The target, an ATP-cone domain-containing protein from Bacillota: MGKVLLTKNNIEEYISKSQSKIYVDKNMILTSGAQDIIRNRGISIIYDKSREEKSEDAICSATEMITKQLIKILKEQHSITDEAQVKNICNLILQKINEKK

The starting design, a minibinder of 76 residues: QSESSSIIEKAVKKIVEALMDIAKELKKNKNPDNKQKKKILLALAKALLEFVKENGLSPELEKKVEEAIKEVEKID

Predicted structure:
């Protein structure tokens, strides 16, 4: 539960109008759209470069986070109510991603 | 320069590949549940396309997602 996906759609929930800096660490995945919004507001992005991260683990974590976020959006916006089928599809996607490594 | 953008693009590519693989499997394995799985997969693929556009990912990746949508639409 430590990783946060910061996108164009949710970045405003994490910044304020008086903020001058945002600290981005290994628990945050920042899209280019979110970066553009942050920079357009004059907020400096400070990156944590304290450790080497295995890129495969980061990609796997990001695929999981993105897939789950999309599923949540589907349930809220598209009125898809078959939760068992949605969960099965989510698990199948994650299984396919993990198997192919 | 941000490594996060490269990670996000690679993650989306892996999701697209998974969608393509699932679509191929569902086309081969005819099952009454395939109609509902197709509906969910199609909605997911379209949501992924929106994600790619809203977050300024590459046009090449947009095309890959559009191809996945077409493959999902071919599921019986």

The site lay mainly on the target's C-terminal helices, where a hydrophobic surface, including Ile59, Ile66, Leu70, Leu74, Ile89 and Ile93, was bordered by Lys96 and Lys100. The binder's first helix lay against target Ile59, Thr63 and Ile93 and formed salt bridges with both lysines. Its second helix covered target Leu70, Leu74 and Ile89, and a few binder residues also reached the target's N-terminal portion.

All structures and binding effects described here were computed, and none has been tested by experiment. Each trial was compared with the incumbent, the best design up to that point.

Trial 1, Glu50Gln/Phe51Ile, was predicted to strengthen binding and became the incumbent. On the second helix, Glu50 had made no lasting contact, whereas Gln50 hydrogen-bonded to target Gln77. Phe51 had touched target Leu5 and Ile66, but Ile51 lay against Gln69, Leu70 and Ile73. Binder Ala47 also gained target Ile73, while binder Ile8 and Asn55 lost contacts around target Thr31. The binder seems to have settled more fully onto the helical surface, though neither substitution can take the credit alone.

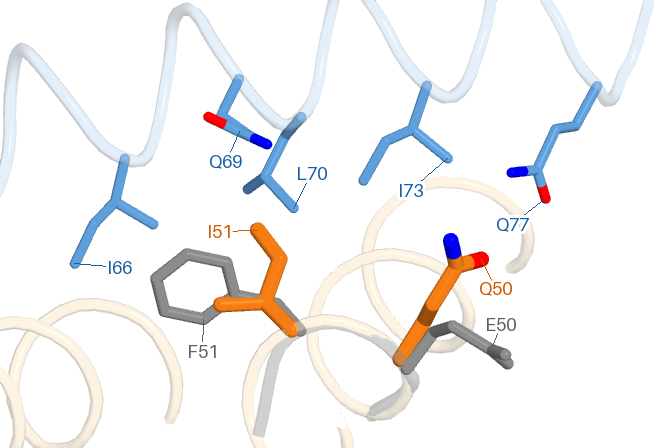
Glu50Gln/Phe51Ile near target Gln69, Leu70, Ile73 and Gln77, with the old binder laid onto the new pose, old side chains in gray, new ones in orange and target residues in blue. Each close-up shows one of several predicted models, with close polar atoms joined by dashes; only those that persist from model to model count as bonds in the text.

In trial 2, Lys14Arg left predicted binding essentially unchanged, and the incumbent stayed. On the first helix, arginine kept the lysine's contacts with target Ile59 and Ile97 and added a salt bridge to Glu56. Binder Asp21 meanwhile stopped leaning on target Lys96, which may have offset the gain.

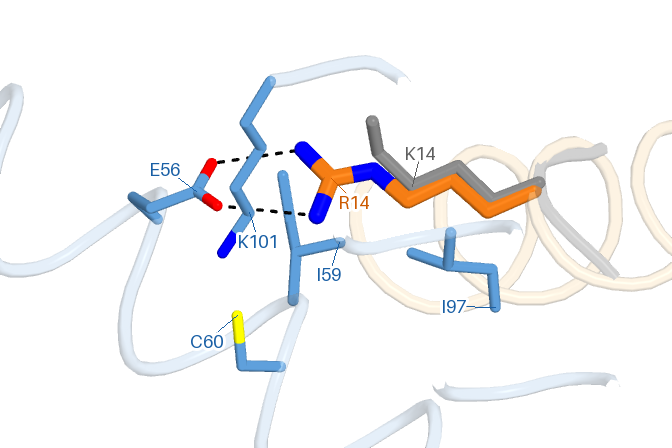
Lys14Arg with target Glu56, Ile59 and Ile97.

Trial 3 combined Leu41Val/Ala47Met/Leu48Tyr, and computed binding went down sharply. The original residues, all on the second helix, had touched target Ile89, Ile73 and Leu70, respectively. The variant could not be placed reliably on the target, so its contacts are unknown. Enlarging two neighboring interface residues may have caused crowding, but this trial could not assign the blame.

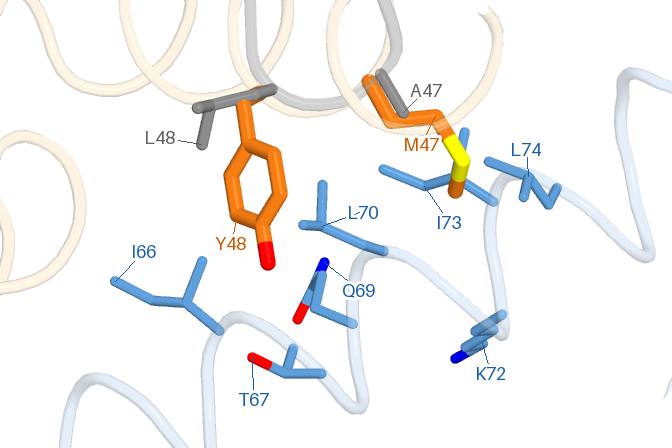
Ala47Met/Leu48Tyr near target Leu70 and Ile73, with the variant laid onto the earlier design's pose.

With Ile40Val/Leu41Ile in trial 4, predicted binding was about the same, and the pair was not kept. Val40 retained target Gln85, Val86 and Ile89 and added Ile80, while Ile41 met Ile89 as leucine had. This end of the second helix apparently tolerated modest exchanges among branched hydrophobic side chains.

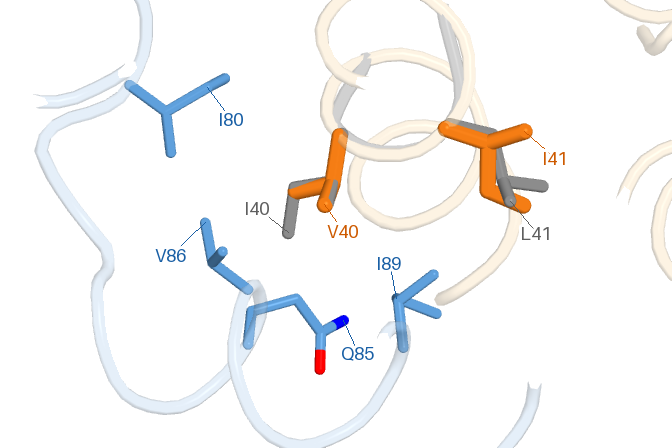
Ile40Val/Leu41Ile with target Ile80, Gln85, Val86 and Ile89, the old binder laid onto the new pose.

Ile51Gly, in trial 5, underperformed by a wide margin in silico. Ile51 had covered target Gln69, Leu70 and Ile73, and without it no trustworthy complex emerged. Glycine has no side chain to bury and also destabilizes helices, so the loss could reflect missing packing, a looser second helix or both.

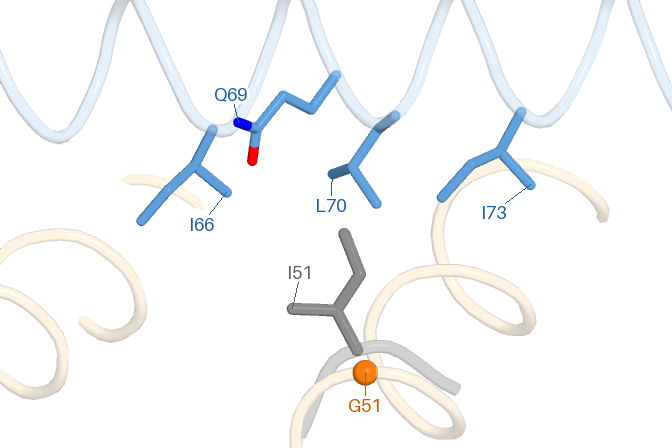
Ile51Gly with target Gln69, Leu70 and Ile73.

Trial 6, Leu19Val/Ala47Glu/Gln50Ser, came out behind in the prediction. On the first helix, the shorter Val19 no longer reached target Ile93, and on the second, Ser50 lost the hydrogen bond to target Gln77. Glu47 kept target Ile73 and hydrogen-bonded to His78, but binder Ile51 slipped off target Gln69 and Ile73. The new polar contact probably could not repay these losses.

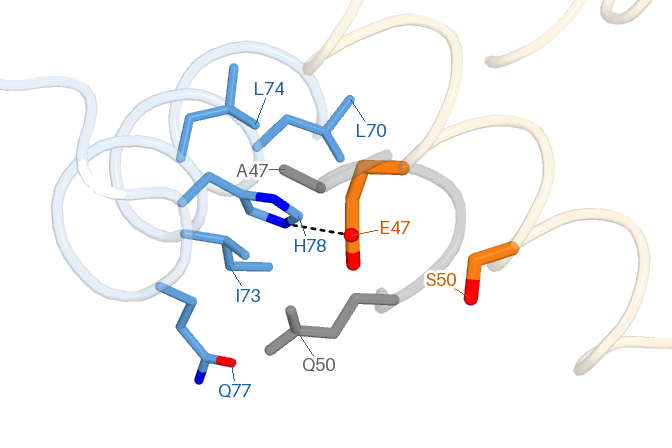
Ala47Glu/Gln50Ser with target Ile73, Gln77 and His78.

For Ile8Leu/Ala18Leu in trial 7, predicted binding was greatly reduced. Both positions lay on the first helix, where Ile8 had only grazed target Ile66 and Ala18 had rested against Ile93. The variant gave no dependable binding arrangement. An alanine in direct contact often marks a tight fit, so Leu18 may have been too bulky, although its effect was not separated from that of Leu8.

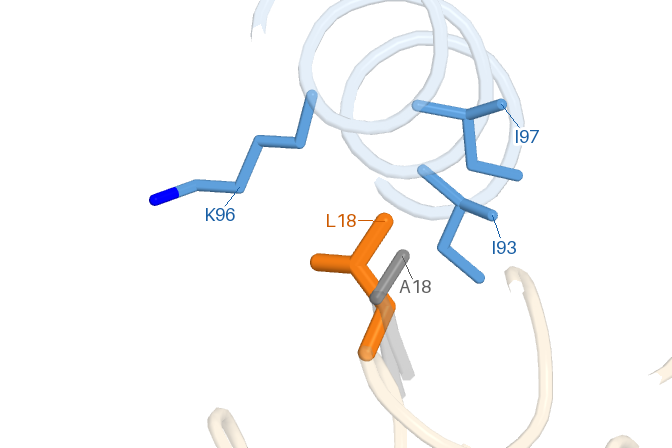
Ala18Leu with target Ile93, Lys96 and Ile97.

In trial 8, Glu3Tyr outperformed the incumbent in silico and replaced it. Glu3, in the binder's N-terminal loop, had formed no persistent contact. Tyrosine lay across target Ala58, Ser61, Ala62 and Met65, whose mostly small side chains offer a shallow surface suited to a flat ring. This extension of the interface plausibly outweighed binder Ile51 losing target Gln69.

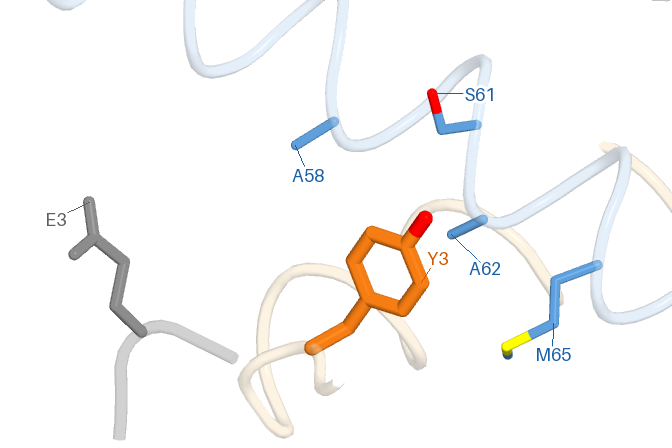
Glu3Tyr with target Ala58, Ser61, Ala62 and Met65, the old binder laid onto the new pose.

Trial 9 tested Leu48Tyr alone, and it was predicted to weaken binding severely. Tyrosine kept the contact with target Leu70 and added Ile66, yet binder Ala43 lost target Leu74, and binder Ala47 and Ile51 both lost target Ile73. The large ring probably displaced the second helix. This substitution may also have been enough to account for the result of trial 3.

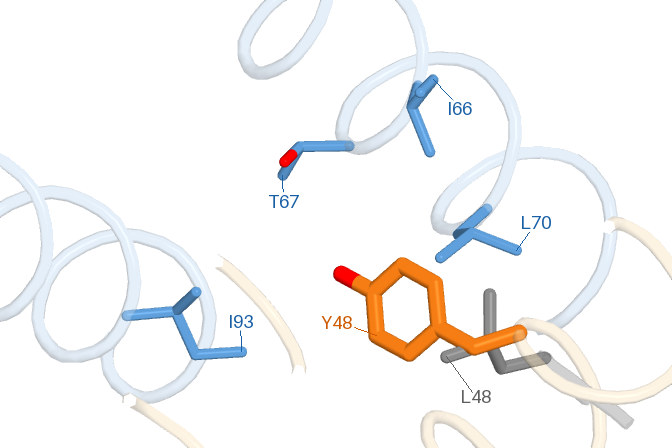
Leu48Tyr with target Ile66 and Leu70.

Lys14Arg returned in trial 10, where computed binding went up and the variant became the incumbent. Arginine again added a salt bridge to target Glu56 while keeping Ile59 and Ile97, despite lying near the like-charged Lys101. This time binder Ile15 gained target Thr63. The background differed from trial 2 only by Tyr3, so the benefit may depend on context, but the contacts do not fully explain the difference.

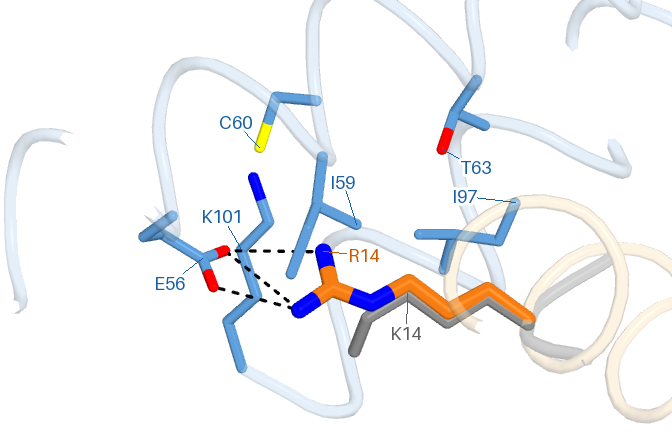
Lys14Arg with target Glu56, Ile59, Ile97 and Lys101.

Trial 11, Gln1Ser/Ile7Val/Leu44Met, came out ahead in the prediction and was carried forward. Position 1 stayed off the target, and Val7 preserved the first helix's contacts with target Ala58 and Ile59. On the second helix, Met44 kept target Leu74 and exchanged Leu70 and Cys90 for Ile89. Binder Ala18 and Asp21 also came against target Lys96. Flexible methionine may have let the helices seat better, but its contribution was not isolated.

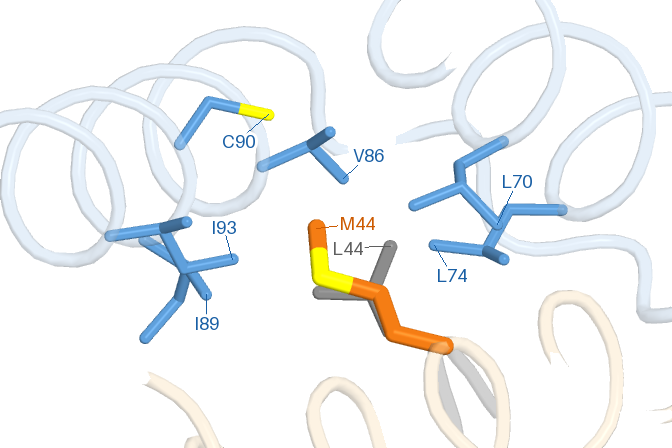
Leu44Met with target Leu70, Leu74, Ile89 and Cys90.

Ala43Phe/Lys46Leu/Ala47Trp underperformed in silico in trial 12. Phe43 spread over target Ile73, Leu74, Gln77 and Ile80, and Trp47 over Ile66, Gln69, Leu70 and Ile73, while Leu46 gave up the lysine's faint touch on target His78. However, binder Leu48 and Ile51 both lost target Leu70, and Ile51 lost Ile73 too. The rings likely propped the second helix away, gaining their own contacts at their neighbors' expense.

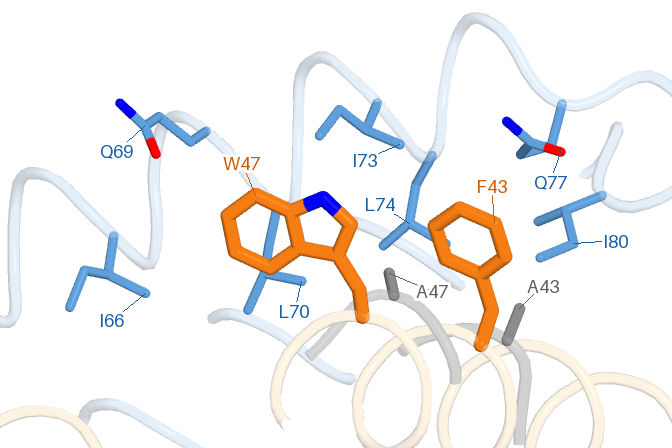
Ala43Phe/Ala47Trp with target Ile66, Leu70, Ile73, Leu74 and Gln77.

In trial 13, Ile15Asn reduced predicted binding. Isoleucine, in the middle of the first helix, had touched target Thr63 and Ile66. Asparagine kept Ile66 and hydrogen-bonded to Thr67, but lost Thr63. Binder Leu19 also left target Ile93, and binder Ile51 traded target Leu70 for Ile66 and Gln69. Burying an amide means stripping away its water, a cost the hydrogen bond presumably did not cover.

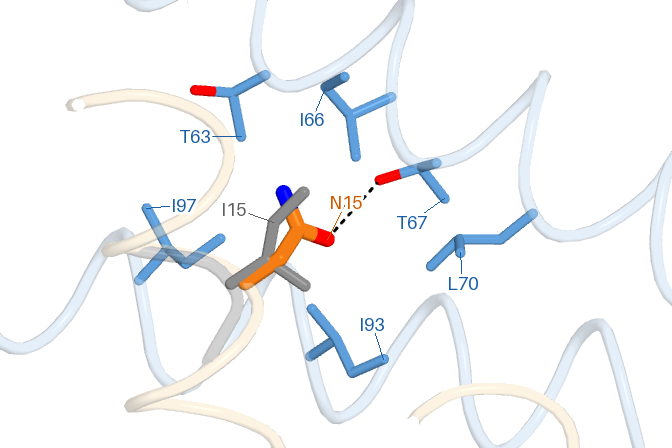
Ile15Asn with target Thr63, Ile66 and Thr67.

Computed binding went down with Ala43Asp in trial 14. Aspartate kept the alanine's contacts with target Leu74 and His78 and added a hydrogen bond to the histidine, while binder Ala18 and Asp21 lost their packing against target Lys96. A carboxylate pressed against leucine is poorly solvated, which may explain why the added bond did not pay.

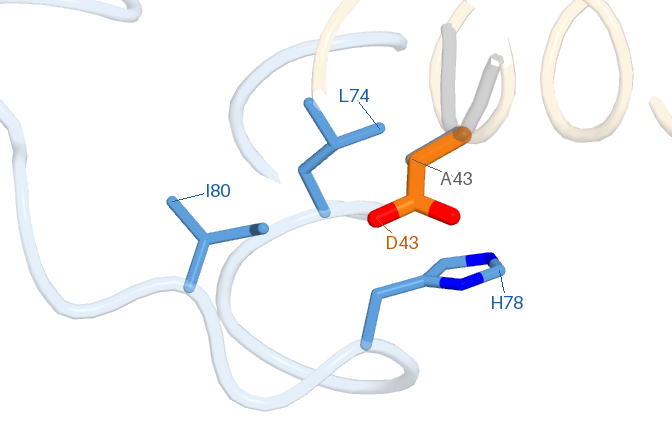
Ala43Asp with target Leu74 and His78.

Trial 15, Leu48Ile, made no clear difference to predicted binding, so leucine stayed. Isoleucine met target Leu70 just as leucine had, and the contact with target Ile93 passed from binder Leu19 to Ile15. Together with the tyrosine result, this suggests that size and aliphatic character mattered more at position 48 than the pattern of branching.

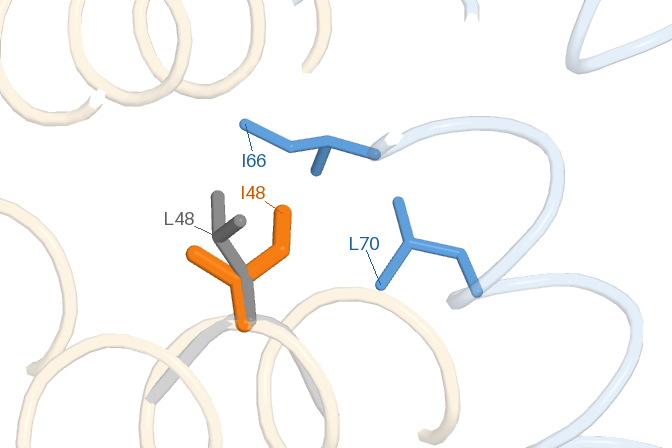
Leu48Ile with target Ile66 and Leu70.

Trial 16, Tyr3Glu/Ala11Pro/Arg14Leu, came out far behind in the prediction. Glu3 gave up the ring's contacts with target Ser61, Ala62 and Met65. Leu14 kept target Ile97 but lost Ile59 and the Glu56 salt bridge. Pro11 still touched target Ala62 and Thr63, but proline tends to distort a helix, and nearby binder Val7 lost target Ala58 and Ile59. Undoing earlier gains while straining the first helix probably outweighed a new salt bridge from binder Glu17 to target Lys100.

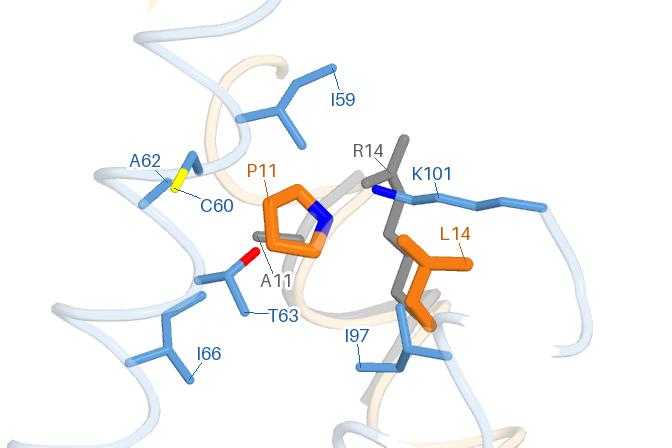
Ala11Pro/Arg14Leu with target Ile59, Ala62, Thr63 and Ile97.

The best design overall came from trial 11 and carried Gln1Ser/Glu3Tyr/Ile7Val/Lys14Arg/Leu44Met/Glu50Gln/Phe51Ile. It was predicted to bind far better than the starting design, with a confidently modeled interface, although the Gln50 hydrogen bond was no longer a regular contact.

Its sequence: SSYSSSVIEKAVKRIVEALMDIAKELKKNKNPDNKQKKKILLAMAKALLQIVKENGLSPELEKKVEEAIKEVEKID

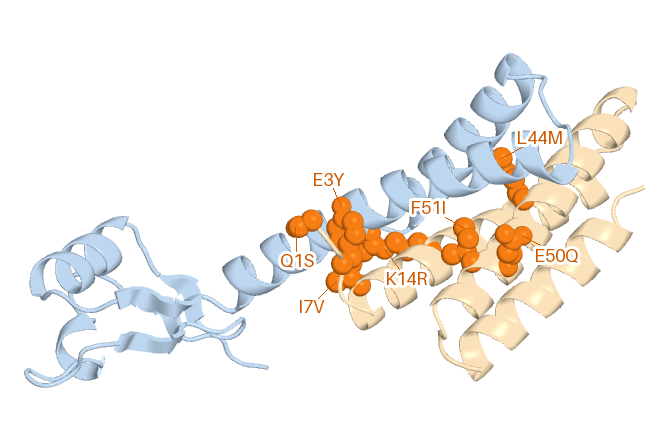
The whole final complex, with the target in pale blue, the binder in pale orange and side chains that differ from the start as orange spheres.

Against this target, the predictions favor two closely seated helices with aliphatic side chains over the hydrophobic surface. On the binder, that means Ile15 against target Thr63 and Ile66, leucine or isoleucine at 48 against target Leu70, and Ile51 against target Leu70 and Ile73. Binder Leu19, Ile22, Ile40, Leu41 and Met44 cover the rest, around target Leu74, Ile89 and Ile93. Alanine appears to suit binder positions 11, 18, 43 and 47, though only position 43 was changed on its own.

At the rim, the predictions favor an aromatic ring, here binder Tyr3, over target Ala62 and Met65, and, with that ring present, Arg14 toward target Glu56. Binder Asp21 and Glu25 pair with target Lys100 and Lys96, but were never varied. The predictions argue against bulky rings in the middle of the second helix, glycine at 51, asparagine at 15, aspartate at 43 and, less certainly, proline at 11. A new hydrogen bond or a wider footprint brought no predicted benefit when it came at the cost of the packing around it.